# Editing a minibinder against an ABM domain-containing protein

The target was an ABM domain-containing protein from Actinomycetes.

Target sequence: MAVVRTTRFQVDPEVVDEFLRRRAVMIDTLRQAFPGLVQARLARVDERTWVDTWLWESAEHVQAALGGAATIPAVPAAFELVSDAEAEQAEVVDAR

Starting binder: MSVRERIVRIARRALRSYRRLRRAARRGGRRAARRARRKRRHLEFLRAEFPEYMPEEVIEVLRQ

Structure prediction before any mutation:
């Protein structure tokens, strides 16, 4: 069962370009290390607020990636630039 | 710097911010109270994402 993991967070406008670079490295590294990440979409709500939506093939794929993500230096490097993060996970019930 | 050390640093920085806001909230600041709640949720996010590396002081604060 596919799942969506959505994170909402703040990034200081002055470091957005660096955050985007670190996020790209993080995603590329995670895809090389863990199967099942189908898509990652980052959307801007306002100058500081972002919503990041990651589509995974299954909850099992998410669990494996979470269990190993802390071993990947690119992961905490991206999170250094993020504040006030909240995440939720939901099953995909319908997709078109 | 190791991955563990960086995660701990991120968590402790967030915890310092939370404690500062909590102190201001105790002095009656409603804006500080709202910001403290957001920072607490950030600490909860970090615990959920990096449970193996959360400092005990963060875990203790979230138990309150």

All structures and outcomes here were computed predictions, not measurements, and real binding may differ.

## The second helix and the loop after it

The first mutant combined the binder edits Arg38Met, Phe45Leu, Glu49Met and Tyr53Trp. Arg38 had rested against target Asp84, Phe45 had covered target Thr7, Phe79 and Ala85 through Ala87, Glu49 had formed a salt bridge with target Arg5, and Tyr53 had touched target Ala70. The mutant came out far behind the start in the prediction. It had no reliable placement on the target, and no single edit could be blamed.

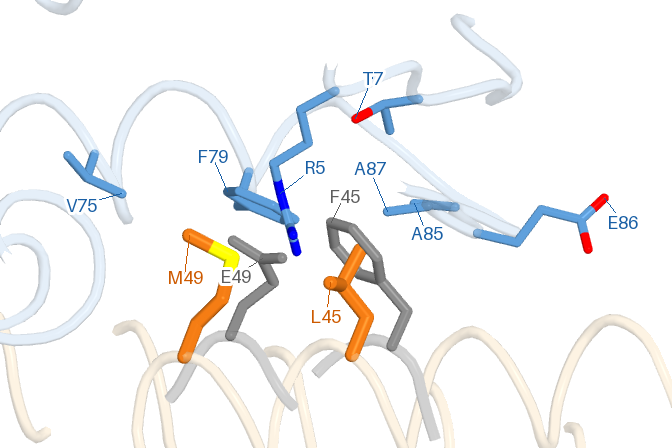
Phe45Leu and Glu49Met near target Arg5, Thr7 and Phe79, with old side chains gray, new ones orange and target residues blue. In every panel, a dashed line is a polar contact in that particular model; the text follows the consensus of the predictions, so the two can differ.

His42Gln replaced a second-helix ring that lay along target Ser83, Asp84 and Ala85 and hydrogen-bonded to the Ala85 backbone. It was predicted to be very harmful. No dependable complex emerged, perhaps because glutamine, although able to hydrogen-bond, lacks histidine's flat, rigid shape.

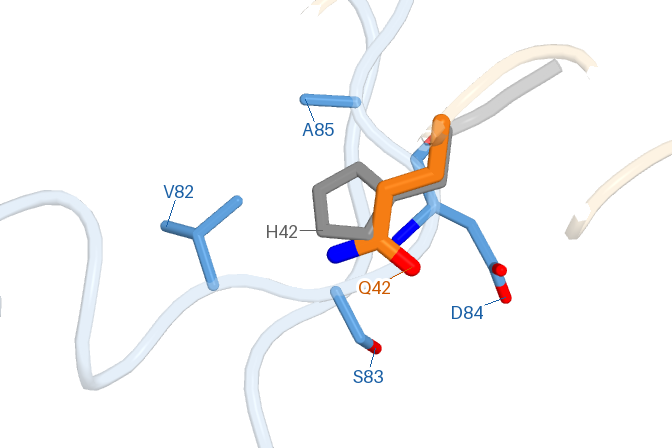
His42Gln beside target Ser83, Asp84 and Ala85.

In the binder's loop, Glu52Ala shortened a side chain that only grazed target Gly67. This mutant came out ahead in the prediction and became the current lead. Ala52 made no lasting contact, so the contacts did not explain the gain.

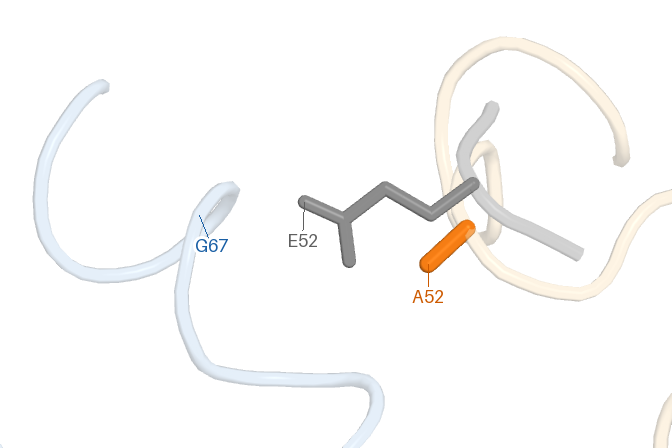
Glu52Ala near target Gly67.

Glu49Tyr exchanged the binder's salt-bridge partner for target Arg5 for an aromatic ring. The prediction put it far behind the current lead. Its position on the target became uncertain, plausibly because Arg5 was left without an acidic partner.

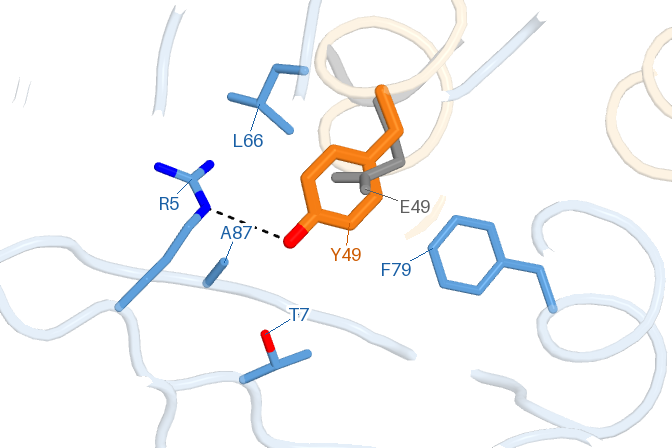
Glu49Tyr among target Arg5, Leu66 and Phe79.

Lys39Ala removed the second-helix charge that paired with target Asp84. The edit was predicted to do great harm. No convincing complex remained, suggesting that this salt bridge helped anchor the helix.

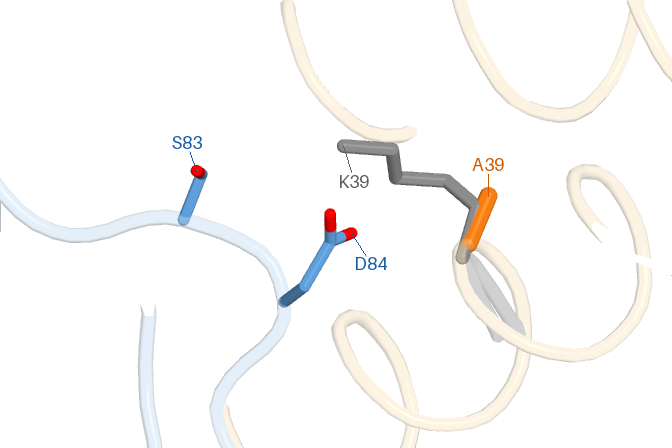
Lys39Ala, overlaid on the earlier design's pose, near target Ser83 and Asp84.

## The first helix and the patch around target Arg5

Ala24Arg changed a first-helix residue with no stable target contact. It was predicted to be harmless but no help, and the current lead stayed. Arg24 did not engage the target either, which probably explained the tie.

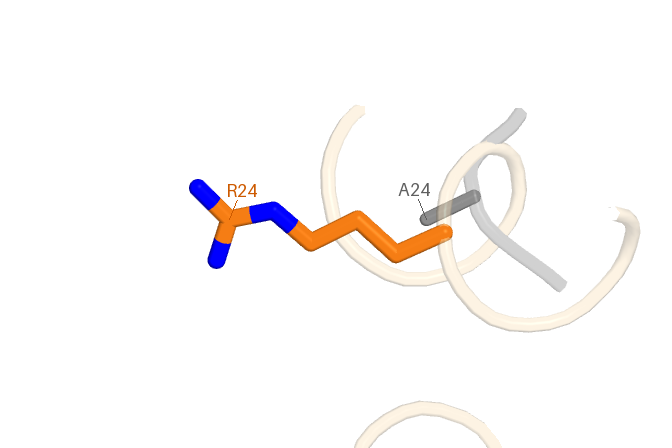
Ala24Arg, with no target residue near enough to draw.

The next mutant carried Phe45Tyr, Ala48Glu, Glu49Tyr and Tyr53Phe. Phe45 had covered the patch around target Thr7 and Phe79, Ala48 had lacked a steady partner, Glu49 had paired with target Arg5, and Tyr53 had met target Ala70. The combination came out ahead in the prediction, and all four edits joined Glu52Ala in the current lead.

Binder Tyr45 and Phe53 kept their predecessors' contacts. Glu48 took over the salt bridge to target Arg5, while Tyr49 hydrogen-bonded to that arginine and lay against target Leu66 and Phe79. Elsewhere, binder Ile10 gained packing with target Phe79, and binder Lys39 with target Asp84. Moving the acid to position 48 may have freed position 49 for a ring, which would explain why Glu49Tyr fared differently alone, although no edit's share of the gain was isolated.

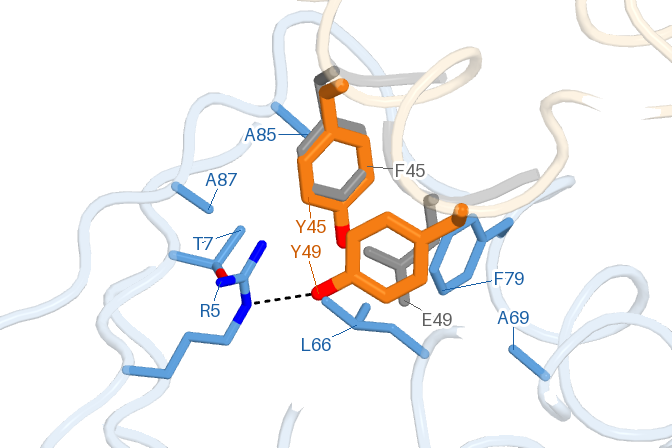
Phe45Tyr and Glu49Tyr near target Arg5, Thr7, Leu66 and Phe79.

Ala24Arg was then tried on this new background, where Ala24 still had no target partner. The prediction was essentially unchanged, and the edit was not kept. Once more, the arginine formed no steady contact.

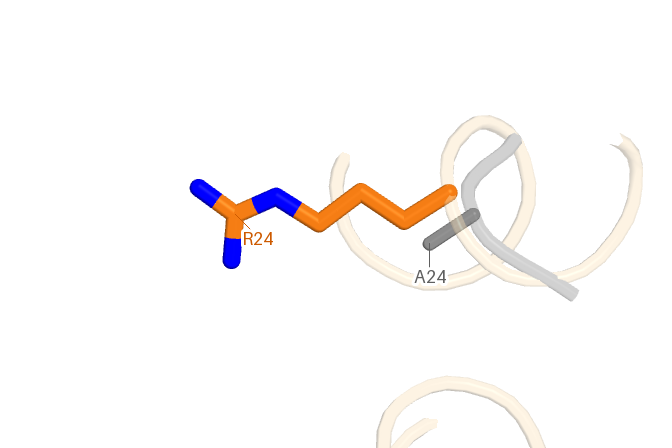
Ala24Arg, with no target residue within drawing range.

## Facing target Phe79 and the Asp84 loop

Leu46Asp put a charge where the binder's leucine had brushed target Phe79. This mutant fell far behind in the prediction and could not be placed reliably. A carboxylate probably suited those nonpolar surroundings poorly, since shielding a charge from water is costly.

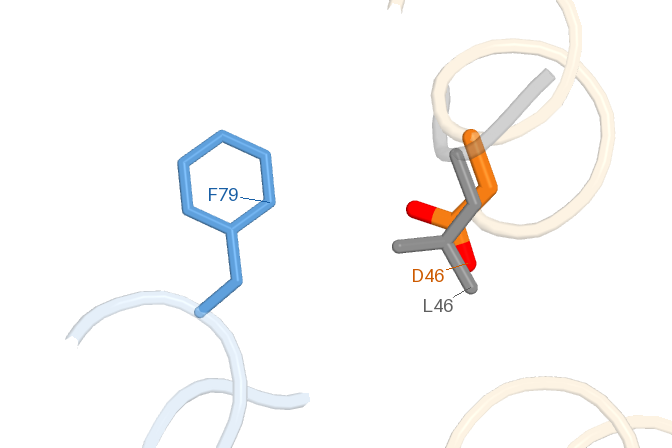
Leu46Asp, overlaid on the earlier design's pose, beside target Phe79.

Lys39Arg, Arg41Lys, His42Tyr and Glu57Asp came together. Lys39 and Arg41 had formed salt bridges with target Asp84 and Glu86 respectively, His42 had lain along target Ser83 through Ala85, and Glu57, in the third helix, had no regular contact. The set was predicted to be very harmful and gave no trustworthy complex. Charges were essentially preserved, so altered shape or reach was the likelier cause.

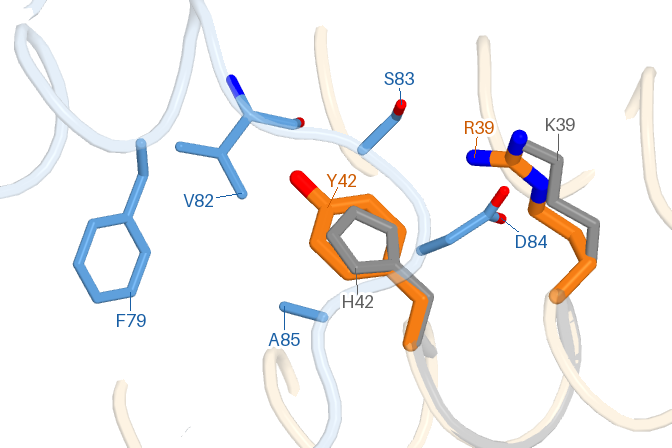
His42Tyr and Lys39Arg, overlaid on the earlier design's pose, near target Ser83, Asp84 and Ala85.

Leu46Tyr enlarged the binder residue that lightly touched target Phe79. It came out far behind the current lead in the prediction. Tyr46 packed against Phe79 and hydrogen-bonded to its backbone, and the first helix gained some packing. However, binder Ile10 lost target Phe79, binder Arg13 lost its hydrogen bond to the target Glu80 backbone, and binder Lys39 lost packing with target Asp84. The larger ring may have made its contacts by displacing its neighbors.

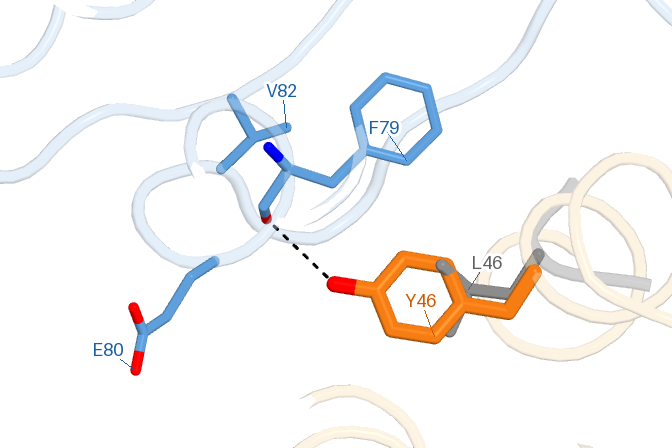
Leu46Tyr near target Phe79, Glu80 and Val82.

Another mutant combined Ile7Leu, Tyr45Ile, Leu46Phe and Phe53Met. Ile7 had touched target Pro76, Tyr45 the patch around target Thr7, Leu46 target Phe79 (only lightly), and Phe53 target Ala70. Together the edits were predicted to be severely harmful. With no credible complex to inspect, crowding at 46 and the loss of rings at 45 and 53 remained only possible causes.

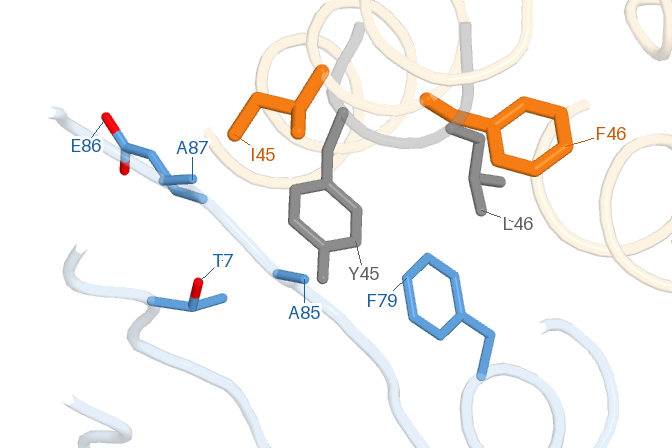
Tyr45Ile and Leu46Phe, overlaid on the earlier design's pose, near target Thr7, Phe79 and Ala85.

## Along the target's strands and their adjoining loop

Tyr45Phe, Glu48Ser, Phe53Tyr and Ile59Leu restored two of the binder's original rings, over target Thr7 and Ala70, replaced the acid paired with target Arg5, and altered a noncontacting third-helix residue. The prediction placed this mutant far behind. Both rings kept their contacts, but Ser48 only skimmed target Arg5 and Leu66. Among other shifts, binder Ile10 lost target Phe79 and binder Phe50 lost target Pro76. The missing salt bridge was a plausible contributor.

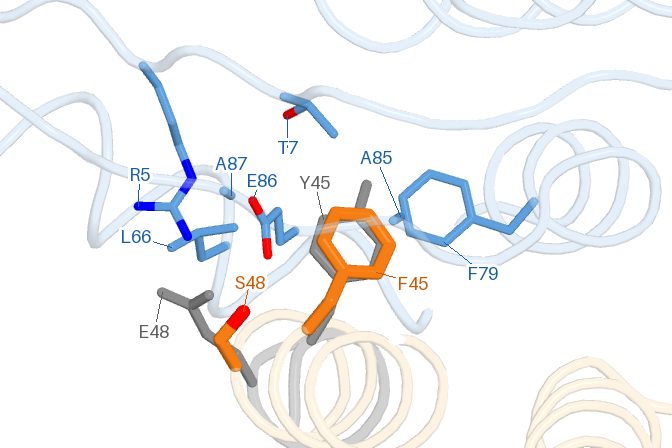
Tyr45Phe and Glu48Ser near target Arg5, Thr7, Leu66 and Phe79.

His42Ser shrank the binder side chain spanning target Ser83 through Ala85. It was predicted to be highly harmful. Ser42 reached only target Asp84, and binder Lys39 lost its packing there, suggesting that serine could not cover the surface the histidine ring had fitted.

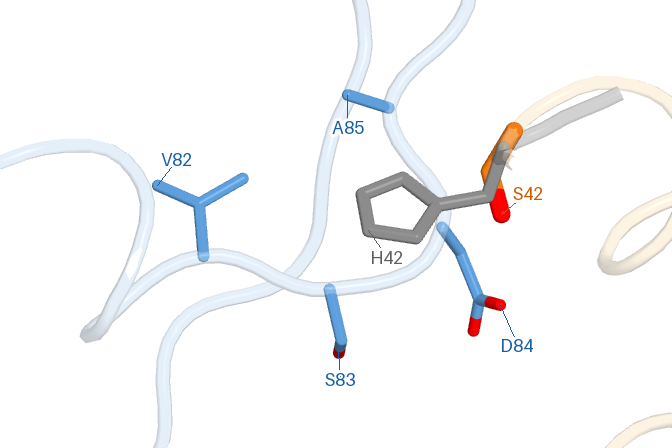
His42Ser beside target Ser83, Asp84 and Ala85.

Glu48Met made the binder's salt-bridge partner for target Arg5 nonpolar. The mutant came out far behind in the prediction, with no settled placement. Like Glu49Tyr alone, it pointed to a need for an acid near that arginine.

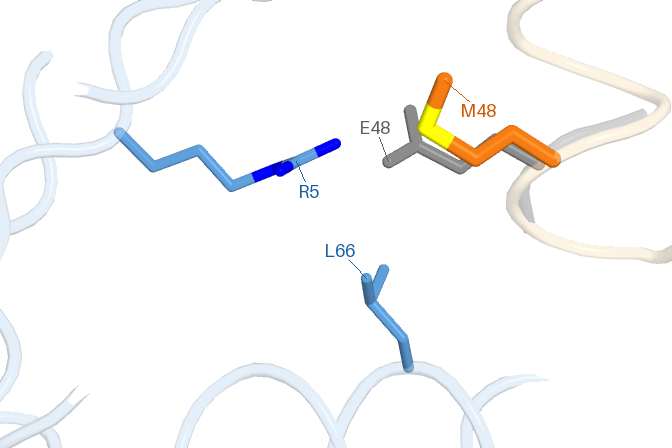
Glu48Met, overlaid on the earlier design's pose, near target Arg5 and Leu66.

Tyr45His, Glu48Asp, Tyr49Trp and Phe50Leu changed a cluster of binder residues. Tyr45 had covered the target's strands, Glu48 and Tyr49 had held target Arg5, and Phe50 had nestled among target Ala69, Ala70, Val75, Pro76 and Phe79. The predicted harm was large. Asp48 kept the salt bridge, but His45 lost target Glu86 and Ala87, Trp49 gained target Ala69 while losing the Arg5 hydrogen bond, and Leu50 lost target Ala69 and Val75. First-helix contacts also shifted. Apparently the salt bridge was not enough without the surrounding fit.

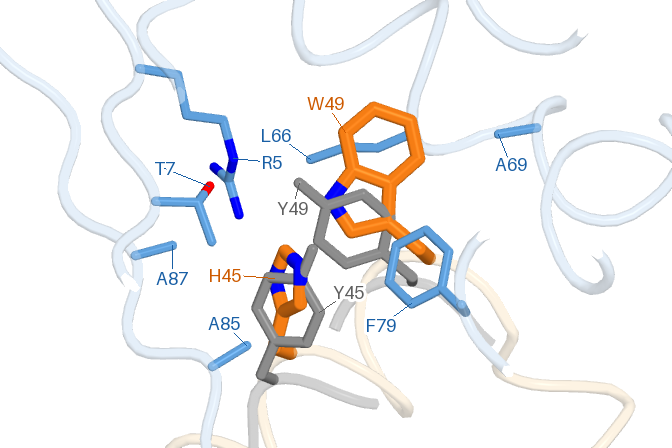
Tyr45His and Tyr49Trp near target Arg5, Thr7, Leu66 and Phe79.

His42Ile set a branched, nonpolar side chain where the binder's histidine had met target Ser83 through Ala85. It landed far behind in the prediction, without a reliable complex. Since glutamine and serine had also fared poorly, histidine's combination of flatness and polarity seemed to matter.

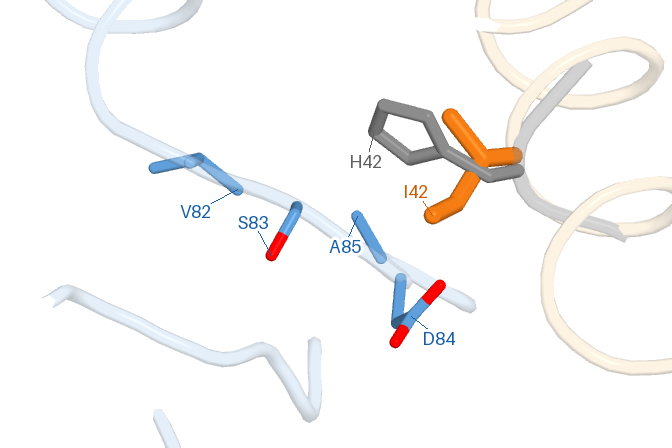
His42Ile, overlaid on the earlier design's pose, beside target Ser83, Asp84 and Ala85.

## The interface as a whole

The best design carried Phe45Tyr, Ala48Glu, Glu49Tyr, Glu52Ala and Tyr53Phe, and came out far ahead of the start in the prediction, with a confidently modelled interface.

Final binder: MSVRERIVRIARRALRSYRRLRRAARRGGRRAARRARRKRRHLEYLREYFPAFMPEEVIEVLRQ

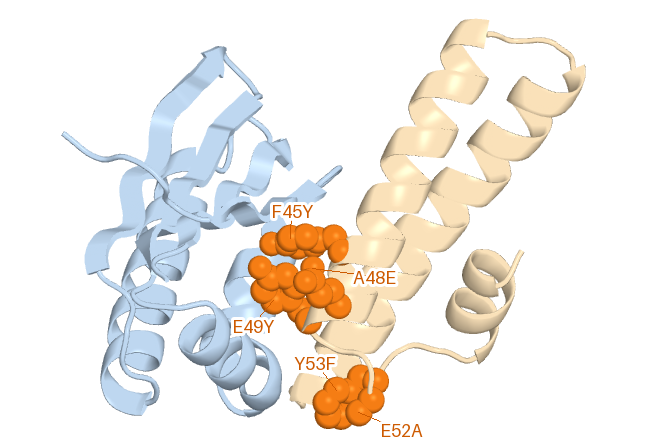
The whole final complex, with the target pale blue, the binder pale orange and side chains that differ from the start as orange spheres.

The predictions favored a binder with aromatic rings at 45, 49, 50 and 53, covering the largely nonpolar surface around target Phe79, Leu66 and Ala70, with binder Ile7 and Ile10 against target Pro76. Complementary charges surrounded this patch: binder Lys39 with target Asp84, binder Arg41 with target Glu86, binder Arg6 with target Glu80, and binder Glu48 with target Arg5. Of these, only Lys39 and Glu48 were tested by single edits.

The predictions also favored keeping binder His42 along the target's Asp84 loop and binder Leu46 beside target Phe79. They disfavored removing the charge at 39, putting an acid or a bulky ring at 46, and placing tyrosine at 49 without a nearby acid for target Arg5.